The starting design was a 73-residue helical minibinder, with its first two helices lying against a mostly helical face of a DUF4351 domain-containing protein from Sulfurihydrogenibium azorense. Every structure and binding outcome here was computed, not measured.

Target sequence: MDLNKISSKRIVKEFYDDICLLSAILTLKNIFKDFNDLKPILRNLLVAETKDCIYIIINYIALAKKDLKTVENILEEVGGKEKMMTLTEKWRIEGLQQGIEEGIKKQLKDDIKEAIEIKFGEVMEDINTKIESIKSVEVLKNIYRTVIKVSTLEELKNYINNL

Starting binder sequence: RKRRMSEESAREVAEELKSIFRLAAKEKRKNPIVAFAVGLIIRFVVSRVTRRFPDFPEFGRDLRALFADLEDA

Binder residues Leu17, Ile20 and Phe21 on helix 1, and Ile41, Phe44 and Val45 on helix 2, covered a hydrophobic strip around the target's Leu21, Ala24, Ile25 and Leu28. Charged contacts ringed this core, including salt bridges from binder Arg48 to target Asp18 and Asp52, and from binder Arg52 to target Asp17. This design was the first baseline, and a new one took over only if it was predicted to do better.

The first design put methionine in place of Leu17 and valine in place of Phe21, both on helix 1. By the model, it was less likely to bind. Leucine had rested on target Ile25, whereas methionine reached for target Leu28, and the short valine lost phenylalanine's hold on that same Leu28. Both newcomers were hydrophobic, which suggests that shape mattered as well as greasiness.

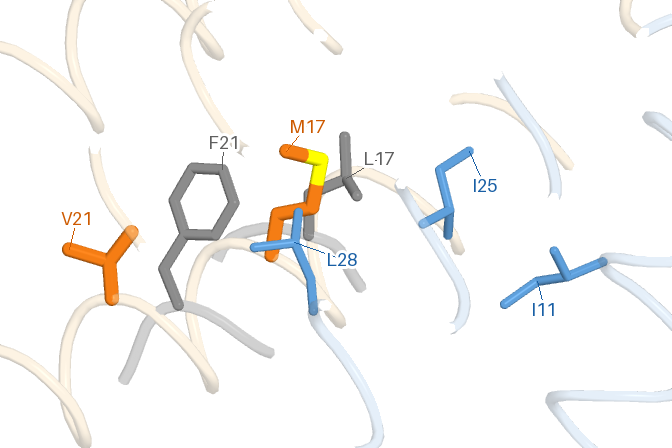
Methionine in place of Leu17 and valine in place of Phe21, with old side chains gray, new ones orange, and target Ile11, Ile25 and Leu28 blue. Throughout, dashed lines are the polar contacts of just the one model drawn; the text follows the consensus of the predictions, so the two can differ.

Next came glutamate in place of Leu17, with tyrosine in place of Arg64 on helix 3. The model judged this design far less likely to bind. The original residues had touched target Ile25 and Ile148, respectively, but the new binder could not be placed reliably. Burying a charge against isoleucine is a plausible cause, though the tyrosine may have contributed.

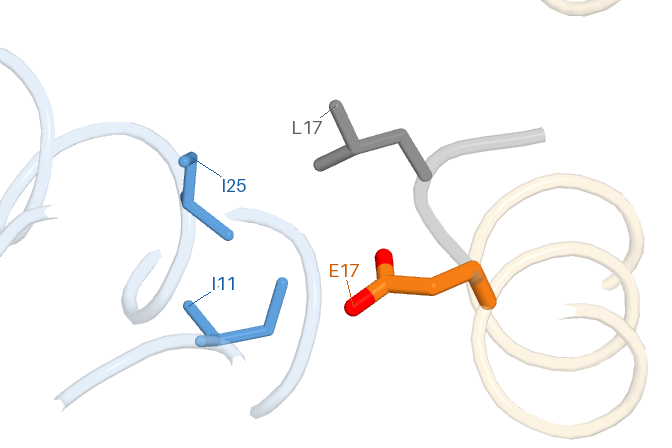
Glutamate in place of Leu17, overlaid on the baseline pose near target Ile11 and Ile25.

Glutamine in place of Leu17, paired with threonine in place of Val45, also made binding far less likely in the model. Val45 had sat on helix 2 among target Leu21, Ala24 and Ile25, and no trustworthy arrangement emerged after the swaps. Both brought polar groups to the oily strip, where they would probably give up water without finding hydrogen-bond partners.

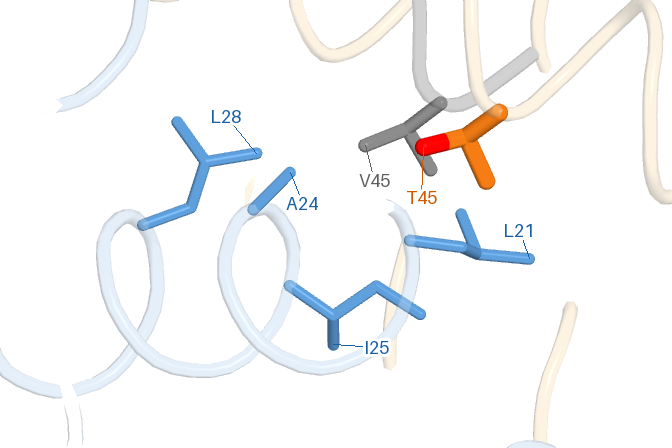
Threonine in place of Val45, overlaid on the baseline pose beside target Leu21, Ala24, Ile25 and Leu28.

With proline in place of Leu23 on helix 1, the design was more likely to bind, by the model. Leucine had made no lasting target contact, and proline only grazed target Phe32. Binder Arg43 even let go of target Leu108 and Tyr144, so the contacts do not explain the gain. Proline may have acted by constraining the backbone. This design became the baseline.

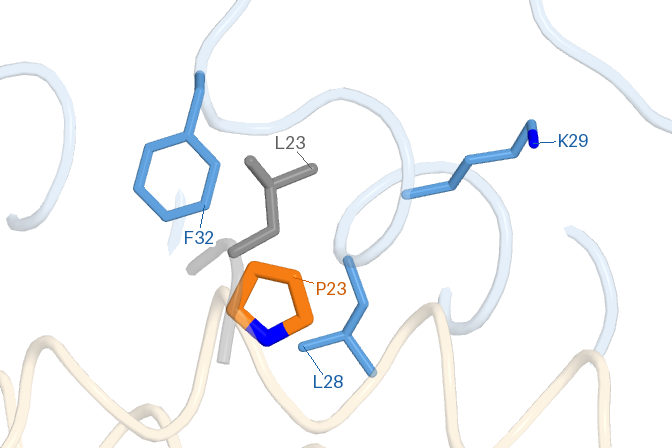
Proline in place of Leu23, near target Leu28, Lys29 and Phe32.

Earlier along helix 1, isoleucine went in place of Glu12 and glutamine in place of Glu16. Predicted binding became less likely. Both glutamates had formed salt bridges with target Arg10 in the baseline. Isoleucine still leaned on that arginine, and glutamine found a hydrogen bond to the backbone of target Ile11, but these neutral contacts apparently did not repay the lost charge pairing.

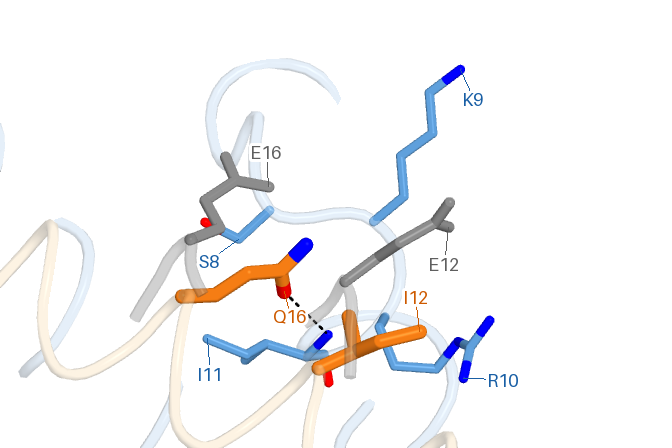
Isoleucine in place of Glu12 and glutamine in place of Glu16, with target Ser8, Arg10 and Ile11.

A design with serine in place of Arg3 and arginine in place of Ala37 was less likely to bind, according to the model. In the opening loop, serine dropped a salt bridge to target Asp17. On helix 2, alanine had only brushed target Tyr60 and Leu63, while arginine pressed against both, plus target Asn59 and Ile100. Such a long side chain may have crowded that mostly hydrophobic spot.

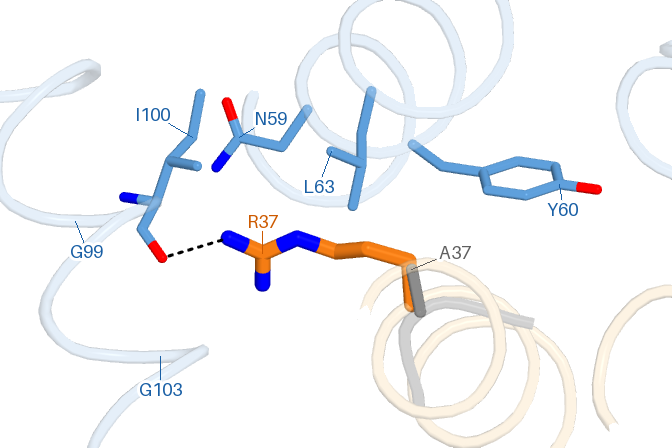
Arginine in place of Ala37 among target Asn59, Tyr60, Leu63 and Ile100, with the old binder overlaid on the new pose.

Tyrosine in place of Arg48, a lone swap on helix 2, left the design far less likely to bind in the model's view. Arginine had paired its charged tip with target Asp18 while lying against target Leu21. The tyrosine design had no dependable pose, but a rigid ring may have struggled to fit where a flexible chain had.

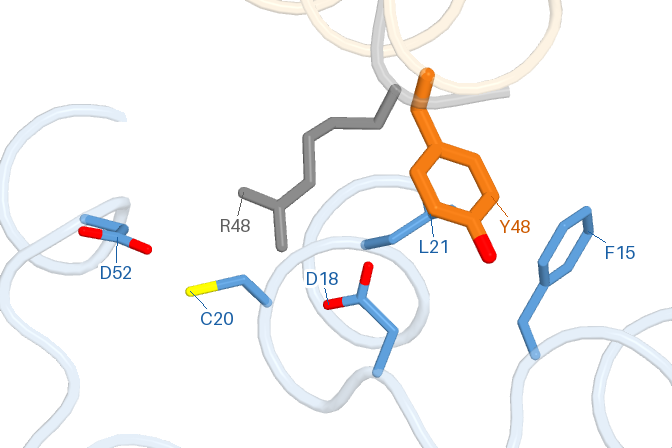
Tyrosine in place of Arg48, overlaid on the baseline pose near target Asp18, Leu21 and Asp52.

Also on helix 2, isoleucine in place of Leu40 came with alanine in place of Phe44. The model rated binding less likely. Leucine had touched target Gln107, and the phenylalanine ring had nestled against target Cys20, Ala24 and Cys53. Neither replacement kept a stable contact. Removing the ring probably left a hollow, although the two losses cannot be separated.

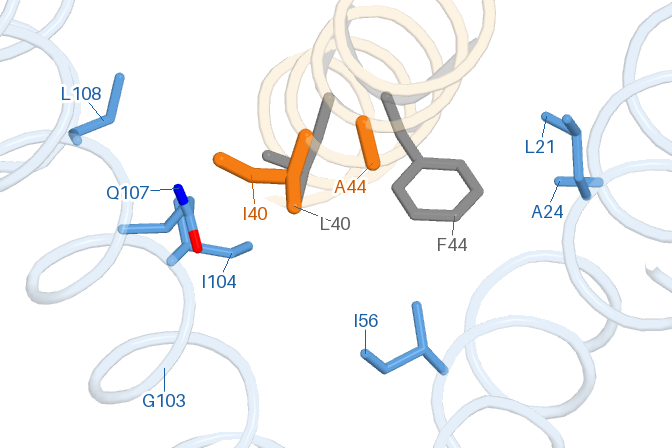
Alanine in place of Phe44 and isoleucine in place of Leu40, with target Ala24, Ile56, Ile104 and Gln107.

Lysine in place of Arg3 left the design about as likely to bind as the baseline, by the model. Lysine kept the positive charge but not the salt bridge to target Asp17, suggesting that this loop contact contributed little. The swap was not kept.

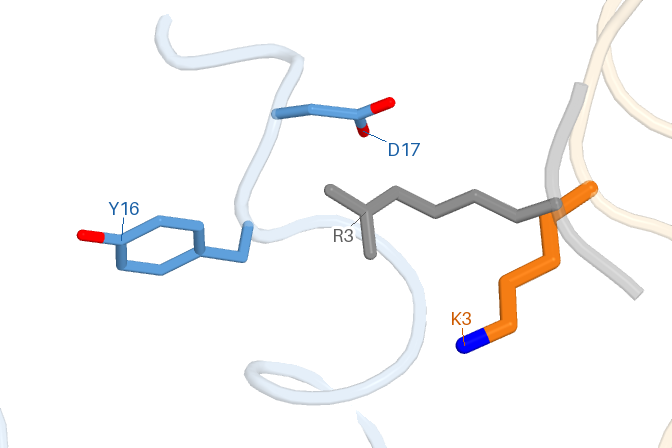
Lysine in place of Arg3, near target Tyr16 and Asp17.

Glutamate in place of Arg1 and arginine in place of Phe44 gave a design that the model found less likely to bind. Binder position 1 had no regular target partner before or after. At position 44, arginine traded the ring's packing against target Cys20, Ala24 and Cys53 for a salt bridge to target Asp111, seemingly a poor exchange.

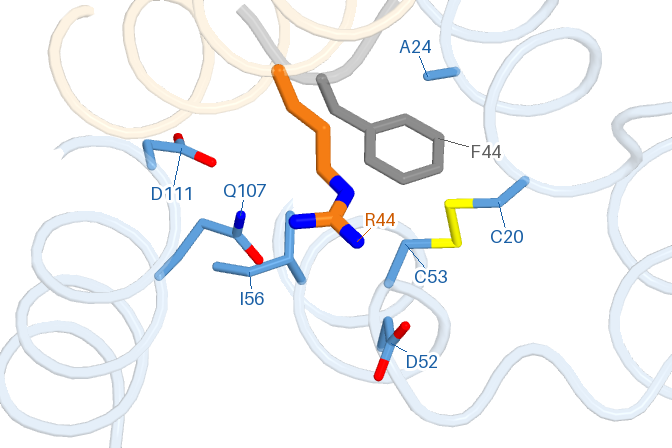
Arginine in place of Phe44, with target Cys20, Ala24, Cys53 and Asp111.

Helix 2 then received glycine in place of Ile42 and valine in place of Arg52. The model made this design far less likely to bind and could not settle on a position for it. Isoleucine had lain against target Leu28, while arginine had engaged target Phe15, Asp17 and the backbone of Glu14. Glycine tends to loosen helices, and valine lacks arginine's reach and polar tip, so either could have been responsible.

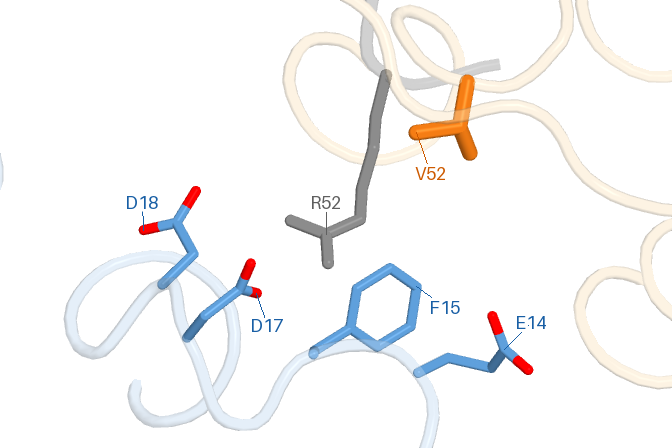
Valine in place of Arg52, overlaid on the baseline pose near target Glu14, Phe15, Asp17 and Asp18.

The next design carried glutamate in place of Asn31, in the loop before helix 2, and valine in place of Ile41. By the model, it was more likely to bind. Asparagine had lacked a steady partner, whereas glutamate formed a salt bridge with target Lys66. Valine kept isoleucine's contacts with target Ala24, Leu28 and Tyr60 while giving up Ile56 and Ile57. The new charge pair, an easier fit in the core or both could have helped, and both swaps joined the baseline.

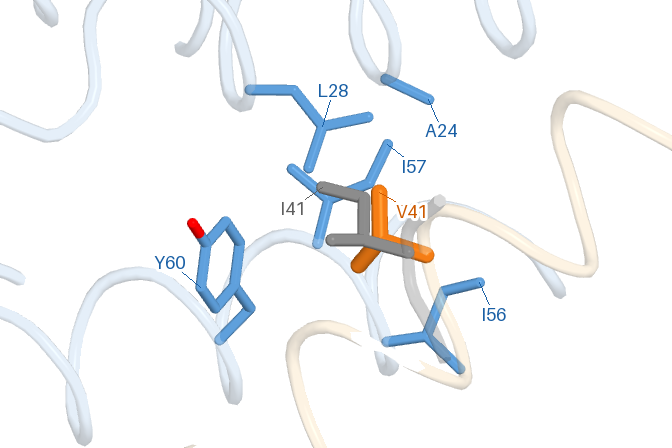
Valine in place of Ile41, among target Ala24, Leu28, Ile56, Ile57 and Tyr60.

Isoleucine went back in place of Val41, together with lysine in place of Arg52. Binding was predicted to be far less likely. Isoleucine touched the same target residues as valine had. Lysine held on to target Phe15 and Asp17 but lost the hydrogen bond to the backbone of target Glu14, and binder Glu16 parted from target Ser8 and Arg10. These modest shifts do not fully explain so large a drop.

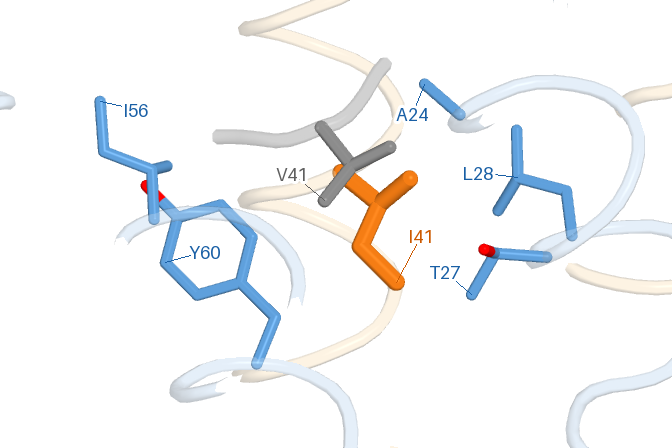
Isoleucine in place of Val41, with target Ala24, Leu28 and Tyr60.

With valine in place of Ala37 and phenylalanine in place of Val49, both on helix 2, the model considered the design less likely to bind. Position 37 kept target Tyr60 and added Ile100, but the new ring only skimmed target Phe15 and Leu21, where valine had been well seated. Both swaps added bulk, perhaps more than these sites could take.

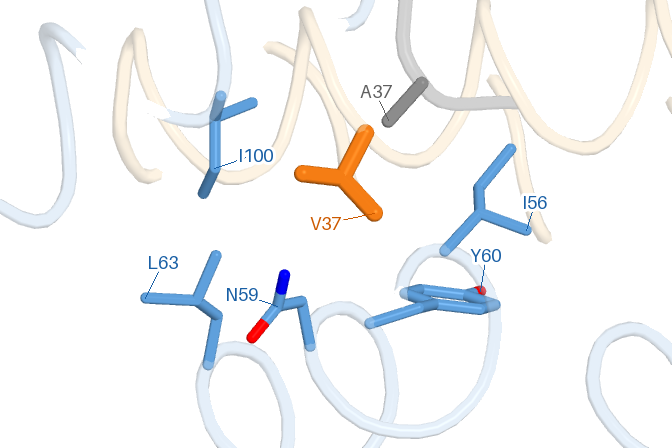
Valine in place of Ala37, near target Tyr60, Leu63 and Ile100.

Lysine in place of Arg48 left the modelled chance of binding essentially unchanged. It reproduced both the salt bridge to target Asp18 and the contact with target Leu21, as another long, flexible cation might. The baseline retained arginine.

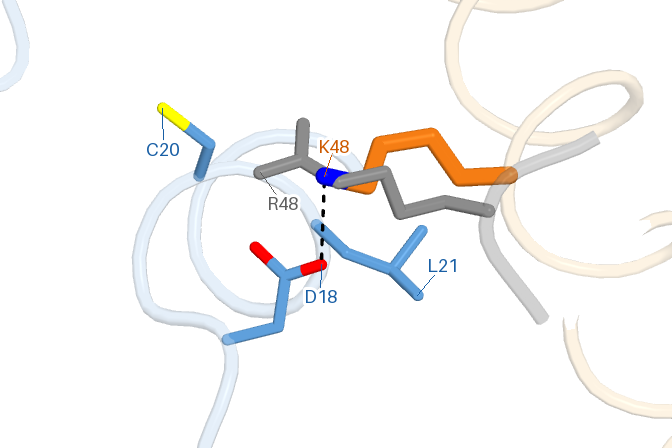
Lysine in place of Arg48, beside target Asp18, Cys20 and Leu21.

Valine in place of Arg48 made the design far less likely to bind, by the model, and no credible complex emerged. Valine cannot pair with target Asp18, and its branching close to the backbone may have unsettled the helix or spoiled the fit against target Leu21.

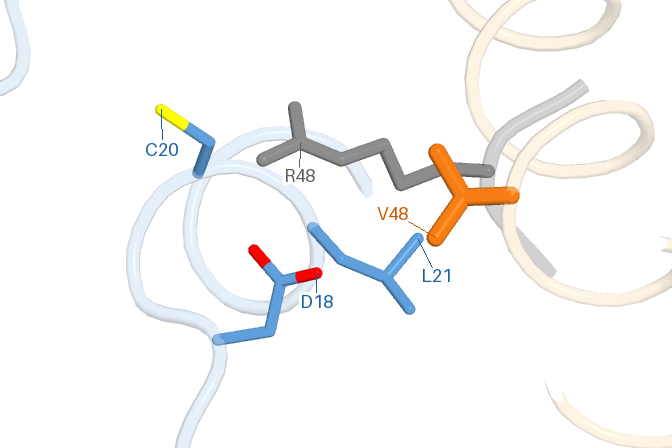
Valine in place of Arg48, with target Asp18, Cys20 and Leu21.

Another design combined tyrosine in place of Phe36, early in helix 2, with asparagine in place of Arg48. The model found it about as likely to bind as the baseline. Tyrosine gave up phenylalanine's contacts with target Ile104, Val137 and Lys141. Asparagine lost the bridge to target Asp18 but still lay against target Leu21, suggesting that fit mattered more than charge at position 48. Neither swap was carried forward.

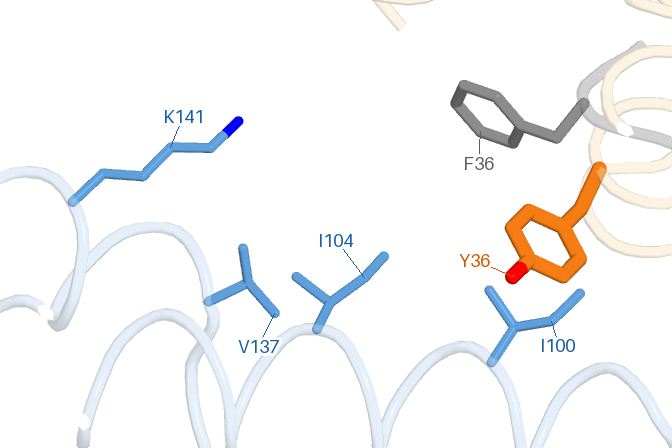
Tyrosine in place of Phe36, near target Ile104, Val137 and Lys141.

At opposite ends of helix 2, glutamate went in place of Ile33 and tyrosine in place of Arg52. This design was far more likely to bind, by the model. Isoleucine had rested on target Leu63 and Ile100, while glutamate only brushed Leu63. Tyrosine gave up arginine's links to target Glu14 and Asp17, but kept Phe15, added Leu21 and hydrogen-bonded to Asp18. A ring with a polar tip plausibly suited this border between oily and acidic surface, though neither swap was tested alone. Both entered the baseline.

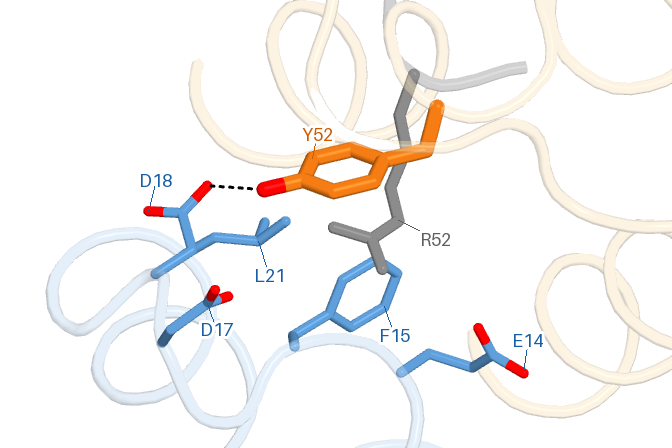
Tyrosine in place of Arg52, with target Glu14, Phe15, Asp17, Asp18 and Leu21.

Phenylalanine in place of Ala24 on helix 1, with tyrosine in place of Ala37, made predicted binding far less likely. Binder Ala24 had only skirted target Leu28, Phe32 and Tyr60, whereas phenylalanine pressed on target Leu28, Ile31 and Phe32. Tyrosine kept target Tyr60 and added Leu63 and Ile100. Yet binder Leu40 lost target Gln107 and Leu108, hinting that the rings had wedged part of helix 2 away.

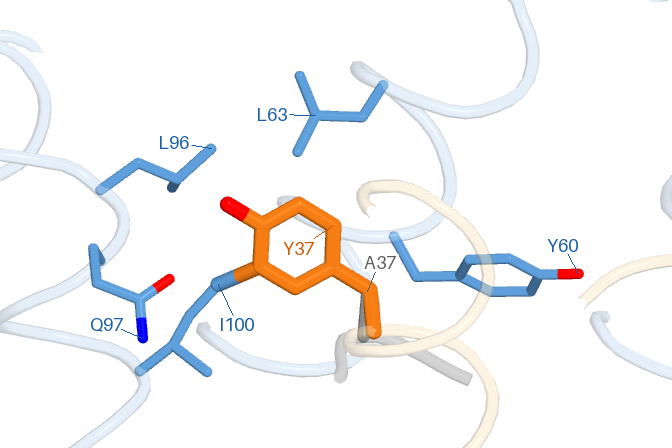
Tyrosine in place of Ala37 near target Tyr60, Leu63 and Ile100, with the old binder overlaid on the new pose.

The best design overall carried proline in place of Leu23, glutamate in place of both Asn31 and Ile33, valine in place of Ile41 and tyrosine in place of Arg52. The model placed it confidently and judged it far more likely to bind than the starting design.

Final binder sequence: RKRRMSEESAREVAEELKSIFRPAAKEKRKEPEVAFAVGLVIRFVVSRVTRYFPDFPEFGRDLRALFADLEDA

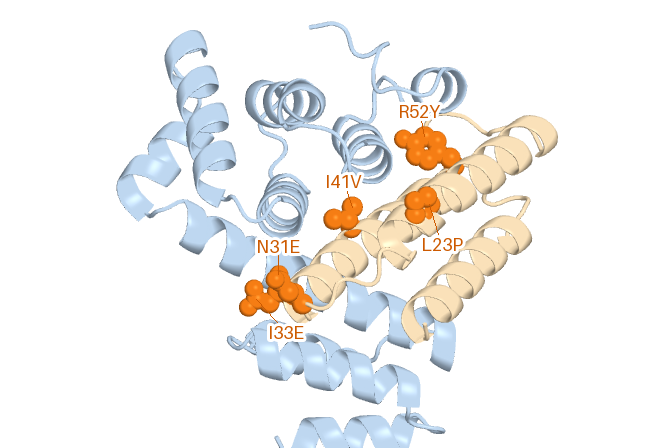
The final complex, with the target pale blue, the binder pale orange and side chains that differ from the start as orange spheres.

For this target, the predictions favor a closely fitted hydrophobic core, with binder Leu17, Phe21, Val41, Phe44, Val45 and Val49 covering the surface from target Phe15 to Leu28. At the rim they favor acidic side chains, with binder Glu12 and Glu16 near target Arg10 and Ser8, and binder Glu31 opposite target Lys66. They also favor proline at 23, and tyrosine at 52 together with glutamate at 33. Binder position 48 appears to need a side chain that lies comfortably on target Leu21, as arginine, lysine and asparagine did, rather than valine or tyrosine.

The predictions argue against polar groups at binder positions 17 and 45, losing the ring at 44, and enlarging Ala37, although each of these lessons rests on paired swaps. Every design with a larger residue at 37 touched more of the target there, yet was predicted to be less likely to bind.